Target, a DUF3795 domain-containing protein from bacteria: MNNNFDSYCGMYCGACDIQTAYRSGHKDKFSAFWTERVLKAYAKAQGTAINAPDDLELKCHGCKSDTLFINCRHCTIRACARDKKVEHCIDCSDFPCTTYRERKKAEGLLPHLTLCQKNMESIKQSGVNQWLAGQKEQWQCPECRTGFAWYADRCHSCGTDLKNSTFNFSFIQSALLKLGISLQALGHRK
Starting binder, a 92-residue minibinder: SMEAFIDKSVEYFEKLVGLLEDVEEDERKKLERMREFSKKGEGATEEEKKEFVDLMGDLVEEVVDKGADLEKVKEILRRLIEYGEKLMKAKQ

Modelled complex:
């Protein structure tokens, strides 16, 4: 069983709010958007069904695993990288391709995505194992060593304030996420 | 600015509710509450900002559940999202 938490696009799945909610049982401001109603609507929009109870628990073993969050199962970057048999998008001769550049536009709404290109560059320069070790250390609570997520205000284990180490959503970003999820839930109709 | 986004959001949500043949008291009250945020501007608390976001989601659900034309609902949402994205880019 491989538990590598690198992704094809440069995300560190160990700091992902979805994976953290699954492994800890604690949701945060990002994972809380993904209610049962939203998950069912999203699955319908993708022409598929929920894999309950796994999807309702936000079960995720990482981007490169076979059991992962529904949004990532339908990720076009992941599908492309697996088809081309590259370990990371930066290894593709077409990088940065049109698909990657289109996803990059979401950085304004999802600020954690700003990490992806630097992460891929670090992986290429220093190797994935060294990068994974650094990521685990970076996203680990300084008081209790519990792994925390990109959008966590506080450590879910010990309560330490993490806002200086994590991302947040401005008012406009929060509104656009709500509207975008609502639009996505209607998306099976054009 | 936040004030510009709130004002535009109210404008679009009035159009959204206007897709209904019969607007009930529940939708009217929610829309009126959103208008109150336009008058507060930058003085809204964090709880009030969260309430505004929740009202958006609730009104979209209610309008859809009451049979509004889905393509018109989607277009209104797309336009507001585009406006908000432009506002965020203009701050760079």
């Amino acid at each position: 069983m491989n538990n590598n938490f690198d992704s094809y696009c440069g995300m560190y799945c160990g700091a992902c709010d979805i994976q953290t909610a699954y492994r800890s049982g604690h949701k945060d401001k990002f994972s809380a958007f993904w209610t049962e109603r939203v998950l069912k609507a999203y699955a319908k929009a993708q022409g598929t069904a929920i894999n309950a109870p796994d999807d309702l628990e936000l079960k995720c073993h990482g981007c490169k695993s076979d059991t992962l969050f529904i949004n990532c199962r339908h990720c076009t970057i992941r599908a492309c990288a697996r088809d081309k048999k590259v370990e990371h998008c930066i290894d593709c001769s077409d990088f940065p391709c049109t698909t990657y550049r289109e996803r990059k536009k979401a950085e304004g709404l999802l600020p954690h995505l700003t990490l992806c290109q630097k992460n891929m560059e670090s992986i290429k320069q220093s190797g994935v194992n060294q990068w994974l070790a650094g990521q685990k250390e970076q996203w680990q609570c300084p008081e209790c060593r519990t792994g925390f997520a990109w959008y966590a205000d506080r450590c879910h284990s010990c309560g330490t304030d993490l806002k200086n180490s994590t991302f947040n959503f401005s008012f406009i970003q929060s509104a656009l996420l709500k509207l975008g999820i609502s639009l996505q839930a209607l998306g099976h109709r054009k | 600015s936040m004030e510009a986004f709130i004002d535009k959001s109210v404008e679009y949500f009035e159009k959204l509710v206007g897709l209904l043949e019969d607007v009930e008291e529940d939708e009217r009250k929610k829309l009126e509450r959103m208008r109150e945020f336009s008058k507060k501007g930058e003085g809204a608390t964090e709880e009030e900002k969260k309430e505004f976001v929740d009202l958006m989601g609730d009104l979209v659900e209610e309008v859809v559940d009451k049979g509004a034309d889905l393509e018109k609902v989607k277009e209104i949402l797309r336009r507001l999202i585009e406006y908000g994205e432009k506002l965020m880019k203009a701050k760079q």

The binder met the target mainly with helices 1, 3 and 4. On the target, most of the site was helical and lay between Phe171 and Leu186, a largely nonpolar surface of Phe171, Ile172, Ala175, Leu176, Leu179, Leu183 and Leu186. Positive charge sat around it, at Arg37, Lys178 and Arg189. In the starting pose, binder Phe5 and Val53 covered the Phe171 end, Met56, Leu80 and Ile81 met Leu179, and Lys74 and Leu77 reached Leu183.

No binding was ever measured: the structures, contacts and effects described here all came from a structure prediction model. Each step below was compared with the running best, which at first was the starting binder.

## Step 1: positions 5, 53, 74 and 81

Binding to the target after p.Phe5Tyr + p.Val53Arg + p.Lys74Tyr + p.Ile81Val: strongly reduced, tentatively, in the prediction. The running best was kept. Before the change, Phe5 covered Phe171, Ile172, Ala175 and Leu176. Val53 lay against Phe171, Ser174, Ala175 and Lys178, Lys74 met Leu183 and Leu186, and Ile81 touched Leu179. Afterwards the model could not place the binder reliably, so no new contacts can be read. One plausible contributor was Arg53, which would bring positive charge towards the target's Lys178. The four substitutions were not separated.

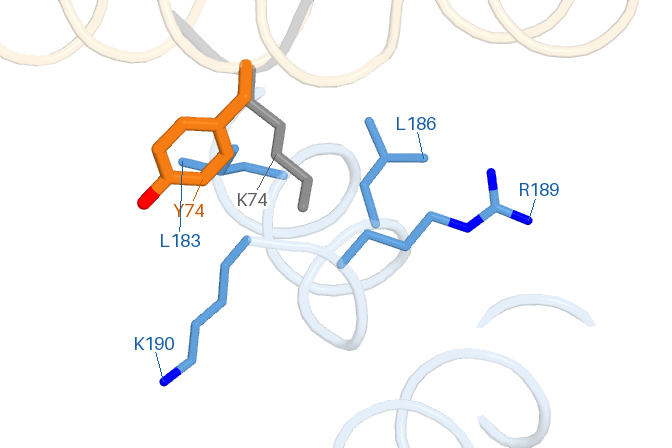
Close-up of p.Lys74Tyr laid onto the earlier design's pose, with the old side chain gray, the new one orange, and target Leu183, Leu186, Arg189 and Lys190 blue. Dashes in these pictures mark polar contacts in a single prediction; the text goes by what most predictions agree on, which may be fewer bonds.

## Step 2: positions 5, 53, 70 and 77

In comparison to the running best, the binder carrying p.Phe5Trp + p.Val53Gln + p.Leu70Trp + p.Leu77Val showed a predicted loss of affinity for the target, and it was set aside. Trp5 kept all of Phe5's contacts and added Leu179. Gln53 hydrogen-bonded to the backbone of Phe171 but no longer touched Lys178. Trp70 left Arg189 for Leu183, Leu186, Gly187 and Lys190, while Val77 touched Leu179 as well as Leu183. Lys74, though unchanged, lost Leu183 and Leu186. The bulkier Trp70 may have crowded it out, but that is an inference.

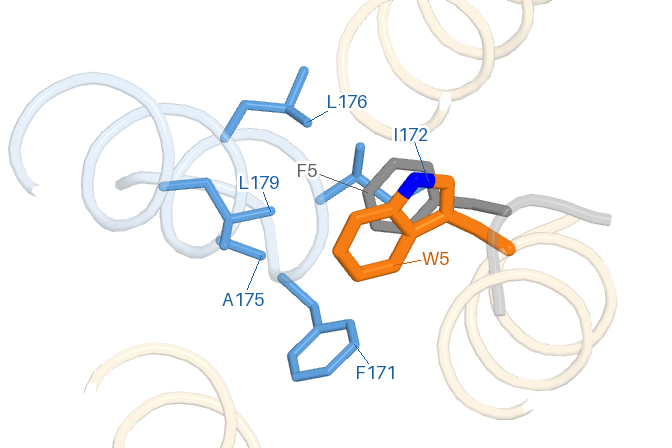
Close-up of p.Phe5Trp, with target Phe171, Ile172, Ala175, Leu176 and Leu179.

## Step 3: positions 3 and 70

Binding affinity following p.Glu3Arg + p.Leu70Pro turned out about unchanged in the prediction, so the running best stood. Position 3 had no steady target contact with either residue. Leu70 had rested on Arg189, and Pro70 made no steady contact. Elsewhere, Val73 gained Leu186 and Leu77 gained Ser182, which may have offset the loss.

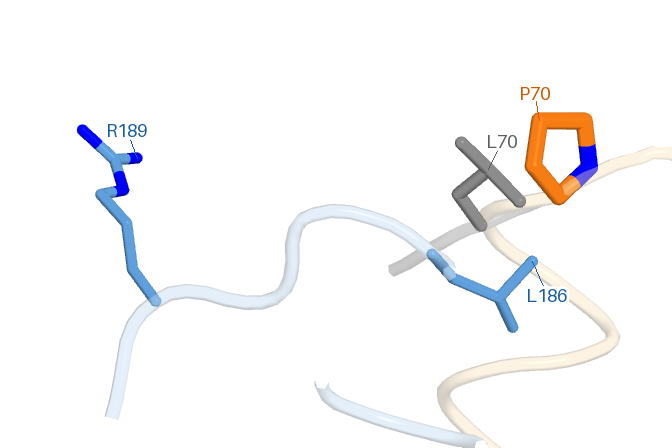
Close-up of p.Leu70Pro, with target Leu186 and Arg189.

## Step 4: positions 9, 24, 34 and 70

Binding to the target after p.Ser9Val + p.Glu24Asp + p.Met34Leu + p.Leu70Pro: about unchanged, tentatively, in the prediction. Nothing was carried forward. Positions 9, 24 and 34 made no steady target contact before or after. This time Pro70 stayed against Arg189, and Val73 and Leu77 again picked up Leu186 and Ser182. With the main contacts in place, a near-neutral result was unsurprising.

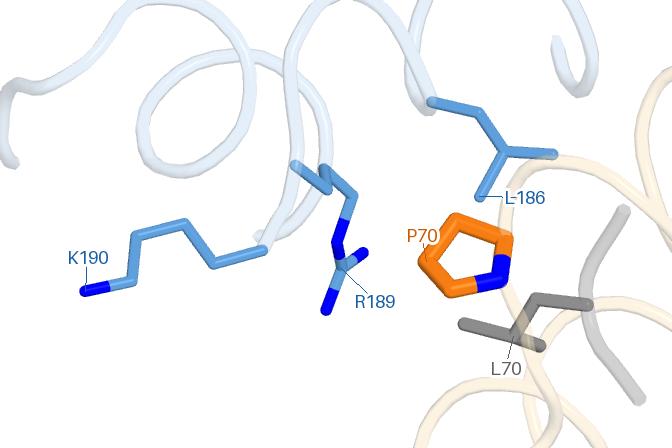
Close-up of p.Leu70Pro, with target Leu186, Arg189 and Lys190.

## Step 5: positions 70, 77, 80 and 87

In comparison to the running best, the binder carrying p.Leu70Phe + p.Leu77Arg + p.Leu80Phe + p.Leu87Ile showed a predicted loss of affinity for the target. It was not adopted. Phe70 lost Arg189. Leu77 had lain against Leu183, whereas Arg77 only grazed Leu179, Gly180 and Gln184. Phe80 kept Leu179 and added Leu176, and Ile87 retained a slight touch on Ile172. Lys74 lost both its leucines and Phe5 lost Leu176, although Met88 gained Leu109. A charged arginine probably suited this leucine-lined patch poorly, though the other substitutions may have mattered too.

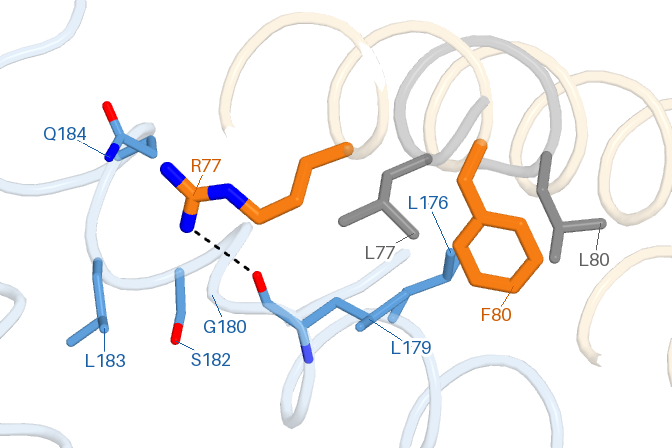
Close-up of p.Leu77Arg and p.Leu80Phe, with target Leu176, Leu179, Gly180, Ser182, Leu183 and Gln184.

## Step 6: positions 13 and 70

Binding affinity following p.Phe13Trp + p.Leu70Ala turned out about unchanged in the prediction, and the running best remained in place. Trp13 met Leu179 just as Phe13 had. Ala70 kept Arg189 and added Lys190. Leu77 gained Ser182 while Met56 lost Ala175. Exchanging one large aromatic for another plausibly preserved the contact at position 13.

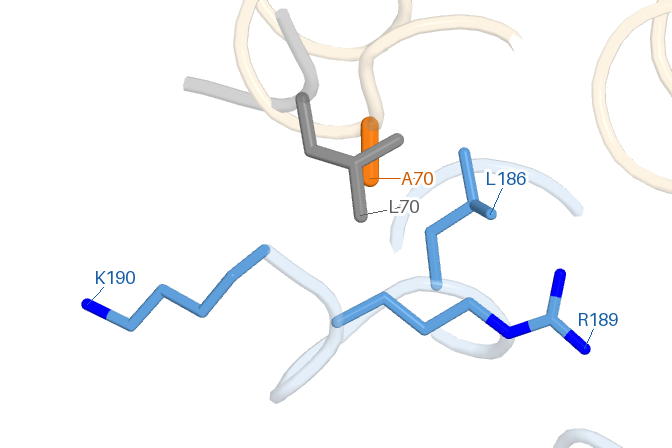
Close-up of p.Leu70Ala, with target Leu186, Arg189 and Lys190.

## Step 7: positions 56, 74, 77 and 84

Binding to the target after p.Met56Lys + p.Lys74Arg + p.Leu77Asn + p.Gly84Glu: strongly reduced, tentatively, in the prediction. The design was dropped. Lys56 kept Ala175 but lost Leu179. Arg74 still covered Leu183 and Leu186, without Lys74's hydrogen bond to the backbone of Leu186. Asn77 made only slight contact with Leu179 and Leu183. Glu84 lightly touched Ile172, Ala175, Leu176 and Leu179. Placing charged or polar groups at nonpolar contacts probably contributed, but the shares cannot be divided.

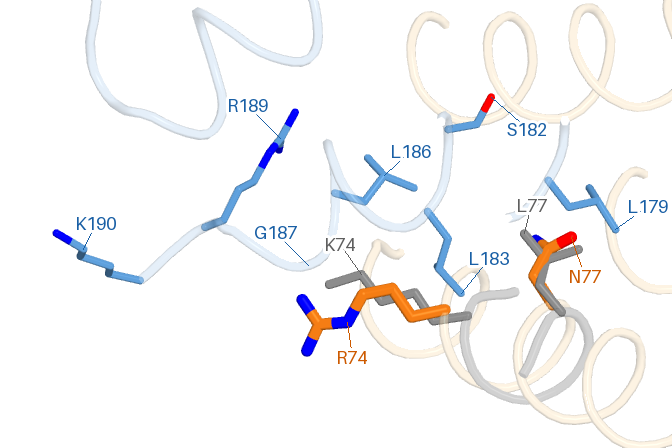
Close-up of p.Lys74Arg and p.Leu77Asn, with target Leu179, Ser182, Leu183, Leu186, Gly187, Arg189 and Lys190.

## Step 8: positions 1 and 5

In comparison to the running best, the binder carrying p.Ser1Arg + p.Phe5Met showed essentially no predicted change in affinity for the target, and it did not replace that design. Residue 1 brushed Ile172 before and after. Met5 held Phe171 and Ile172 but gave up Ala175 and Leu176. Methionine is also large and nonpolar, which may be why the narrower contact carried no clear cost.

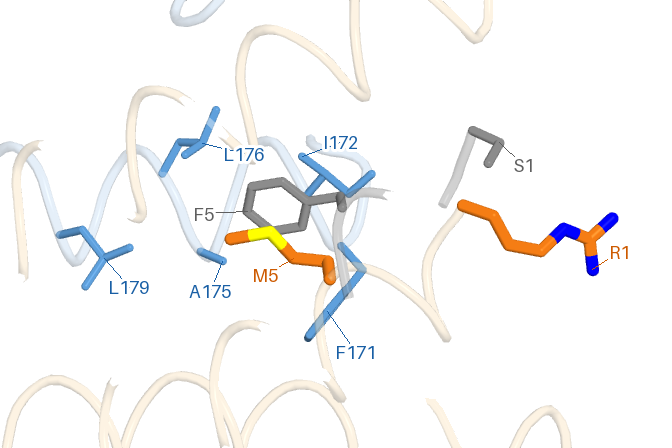
Close-up of p.Phe5Met and p.Ser1Arg, with target Phe171, Ile172, Ala175, Leu176 and Leu179.

## Step 9: positions 87 and 88

Binding affinity following p.Leu87Tyr + p.Met88Thr turned out about unchanged in the prediction. The running best was retained. Tyr87 turned Leu87's slight touch on Ile172 into a fuller contact. Thr88 exchanged Met88's packing on Ile172 and Gln173 for faint touches on Gly108, Ile172, Gln173 and Leu176. The larger Tyr87 may have compensated for the smaller Thr88.

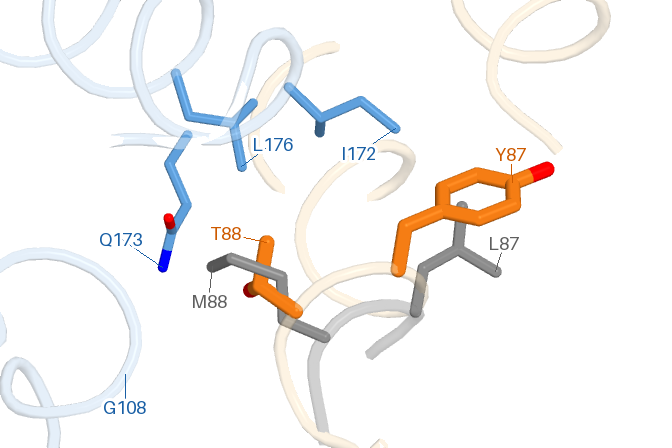
Close-up of p.Met88Thr and p.Leu87Tyr, with target Gly108, Ile172, Gln173 and Leu176.

## Step 10: positions 5 and 56

Binding to the target after p.Phe5Trp + p.Met56Ile: about unchanged, tentatively, in the prediction. The earlier design still led. Trp5 kept Phe171, Ala175 and Leu176, and exchanged Ile172 for Leu179. Ile56 kept both of Met56's contacts, Ala175 and Leu179, and Phe37 gained Phe171. Both replacements were nonpolar, in keeping with the surface they faced.

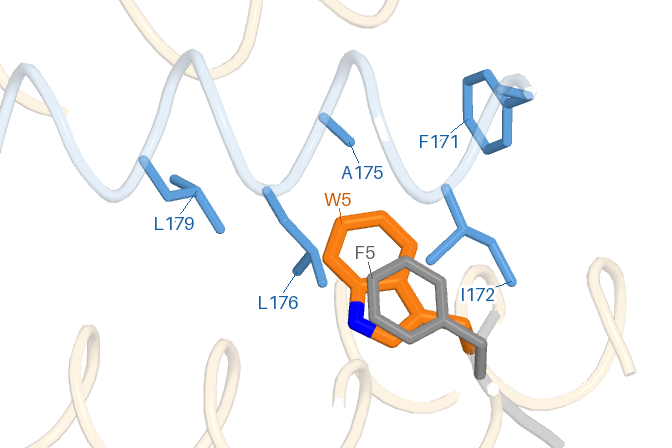
Close-up of p.Phe5Trp, with target Phe171, Ile172, Ala175, Leu176 and Leu179.

## Step 11: positions 4 and 88

In comparison to the running best, the binder carrying p.Ala4Leu + p.Met88Phe showed a predicted gain in affinity for the target. Both substitutions were carried forward as the new running best. Position 4 made no steady target contact before or after. Phe88 kept Gln173 and exchanged Ile172 for Gly108. Ile81 gained Leu183 while Arg78 lost it. This modest reshuffling does not clearly explain the gain, and the two substitutions were not tested apart.

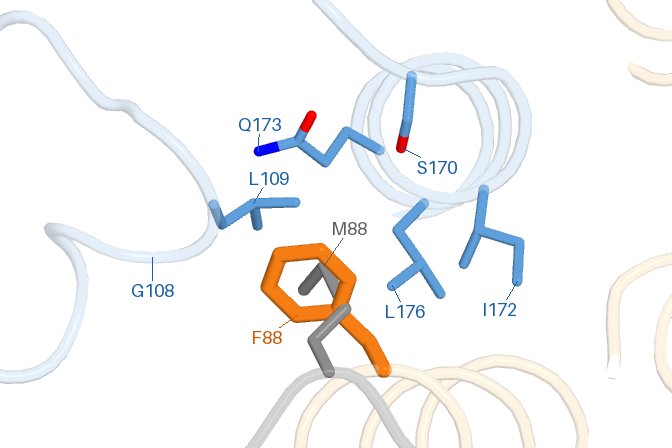
Close-up of p.Met88Phe, with target Gly108, Leu109, Ser170, Ile172, Gln173 and Leu176.

## Step 12: positions 6, 54, 65 and 85

Binding affinity following p.Ile6Val + p.Asp54Glu + p.Asp65Asn + p.Glu85Ala turned out far lower in the prediction, so the step 11 design was kept. Val6 still met Phe171, and Ala85 still grazed Leu176. Glu54 formed a salt bridge with Lys178, but Asn65 lost Asp65's salt bridge with Arg37. Lys74 also lost its hydrogen bond to the backbone of Leu186. Asparagine has no charge to pair with arginine, a likely but unproven part of the drop.

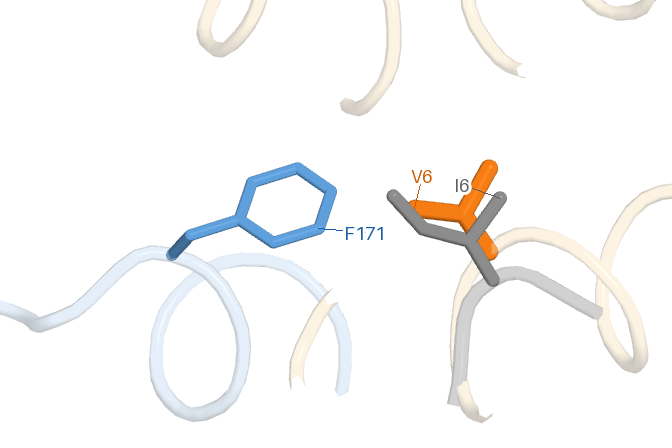
Close-up of p.Ile6Val, with target Phe171.

## Step 13: positions 43 and 49

Binding to the target after p.Gly43Asn + p.Lys49Glu: reduced, tentatively, in the prediction. Neither substitution was kept. Position 43 had no steady target contact in either design, and Glu49 lay against Phe171 as Lys49 had. The contacts leave the loss unexplained.

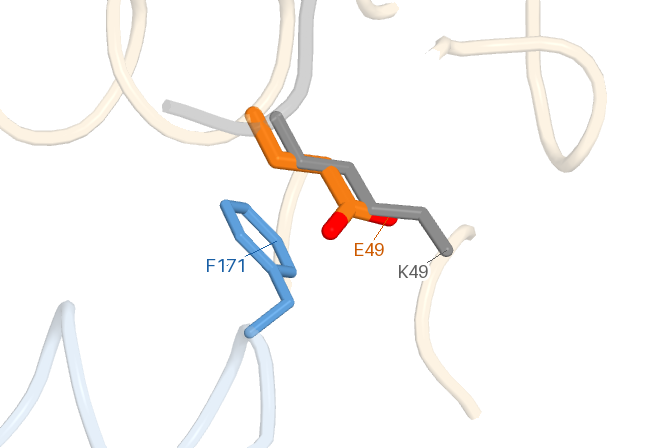
Close-up of p.Lys49Glu, with target Phe171.

## Step 14: positions 2 and 88

In comparison to the running best, the binder carrying p.Met2Asn + p.Phe88Leu showed a predicted loss of affinity for the target and was passed over. Asn2 still met Phe171. Leu88 kept Gln173 but exchanged Gly108 for Ile172, which Leu87 also gained. Ile81 moved from Leu183 to Leu176. Polar Asn2 may have suited Phe171 less well than Met2, but Leu88 could equally have been responsible.

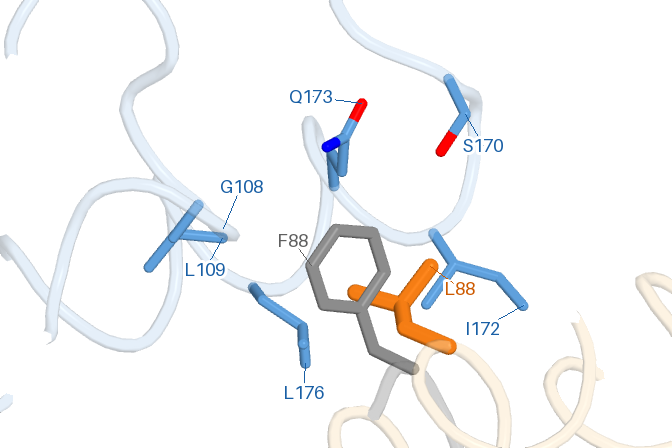
Close-up of p.Phe88Leu, with target Gly108, Leu109, Ser170, Ile172, Gln173 and Leu176.

## Step 15: positions 6, 20, 49 and 88

Binding affinity following p.Ile6Leu + p.Leu20Ile + p.Lys49Glu + p.Phe88Met turned out higher in the prediction. All four substitutions were carried forward into a new running best. Leu6 and Glu49 still met Phe171, and position 20 had no steady target contact. Met88, the starting residue restored, touched Leu109, Ile172 and Gln173. Asp54 and Asp58 gained salt bridges with Arg37, while Val53 lost Phe171 and Ser174, and Glu61 no longer packed against Arg37. The new pairings of opposite charge may have helped, but no single substitution can be credited.

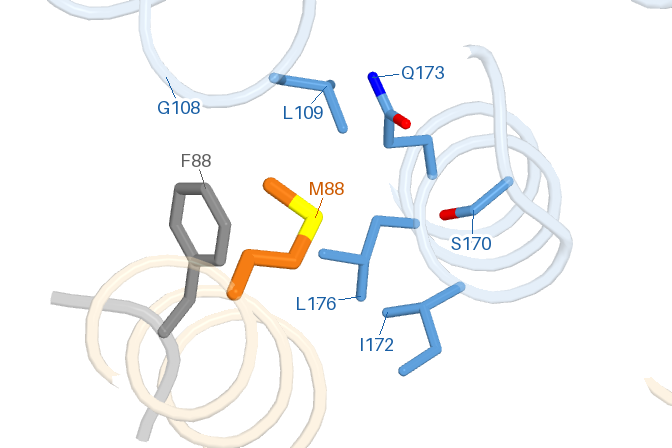
Close-up of p.Phe88Met, with target Gly108, Leu109, Ser170, Ile172, Gln173 and Leu176.

## Step 16: positions 56, 64, 74 and 81

Binding to the target after p.Met56Leu + p.Val64Leu + p.Lys74Ile + p.Ile81Leu: strongly reduced, tentatively, in the prediction. The step 15 design was retained. Leu56 lost Leu179 but kept Ala175. Leu64 moved from Arg189 to Leu186, Ile74 added His188 to Leu183 and Leu186, and Leu81 exchanged Leu179 for Leu176 and Leu183. Val53 and Glu61 regained earlier contacts, but Phe5 lost Phe171 and Asp54 lost its salt bridge with Arg37. Losing that charge pair may have contributed.

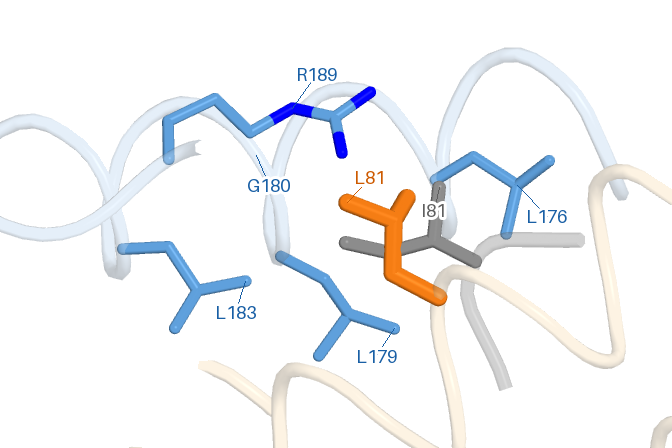
Close-up of p.Ile81Leu, with target Leu176, Leu179, Gly180, Leu183 and Arg189.

## Step 17: positions 64 and 85

In comparison to the running best, the binder carrying p.Val64Ala + p.Glu85Tyr showed a large predicted loss of affinity for the target, and the step 15 design again stood. Val64 had packed on Arg189, whereas Ala64 only skimmed Leu186 and Arg189. Tyr85 hydrogen-bonded to the backbone of Lys105. Asp54 switched its salt bridge from Arg37 to Lys178, and Leu70 lost Leu186. Alanine's smaller side chain probably explains the thinner contact at position 64, but not necessarily the whole loss.

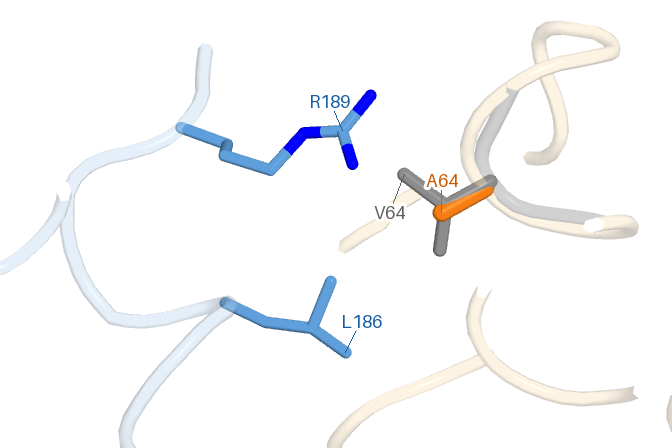
Close-up of p.Val64Ala, with the old binder laid onto the new pose and target Leu186 and Arg189 shown.

## What this target asks of a binder

The step 15 design finished as the overall best, with much stronger predicted binding than the starting binder. It differed from the start by p.Ala4Leu + p.Ile6Leu + p.Leu20Ile + p.Lys49Glu.

Final binder: SMELFLDKSVEYFEKLVGLIEDVEEDERKKLERMREFSKKGEGATEEEEKEFVDLMGDLVEEVVDKGADLEKVKEILRRLIEYGEKLMKAKQ

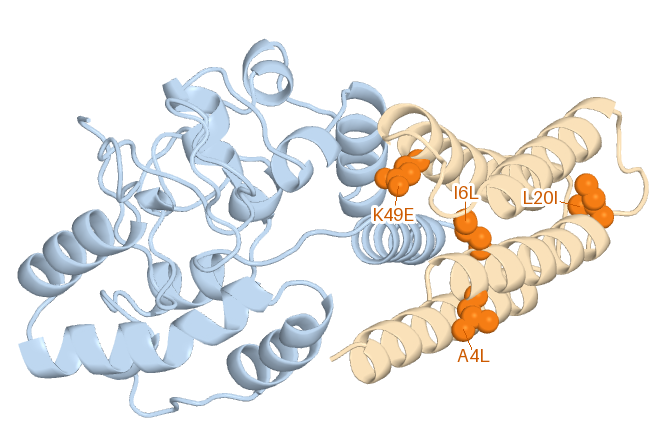
The whole final complex, with the target pale blue, the binder pale orange, and the side chains that differ from the start shown as orange spheres.

The predictions favor a nonpolar core facing Phe171 to Leu186. Position 5 wants a large nonpolar side chain: Phe served throughout, and Trp and Met each appeared in a near-neutral step. Position 56 also suits a nonpolar residue. Ile was tolerated there, while Lys and Leu appeared only in strongly weakened combinations. Leu77 is best kept, since Val, Arg and Asn all came with losses. So are Val53, Val64 and Ile81, although their replacements were never tested alone.

Lys74 combines contact with Leu183 and Leu186 with a positive charge, and Tyr, Arg and Ile all arrived in strongly weakened combinations. Position 70 is more forgiving: Pro and Ala were near neutral, while Trp and Phe appeared only in weaker sets. Position 88 depends on context, as both Met and Phe featured in improved designs.

Around the core, the predictions favor acidic side chains facing the target's basic residues. In the final model, Asp54 and Asp58 paired with Arg37, Glu61 with Lys44, and Asp65 with Arg189. Glu49 was part of one weaker and one stronger combination, so its own effect remains open. The main things to avoid are charged or polar side chains against the leucine patch, and the loss of acidic partners for Arg37. Both cautions rest on combined substitutions, so they are best treated as leads to test one at a time.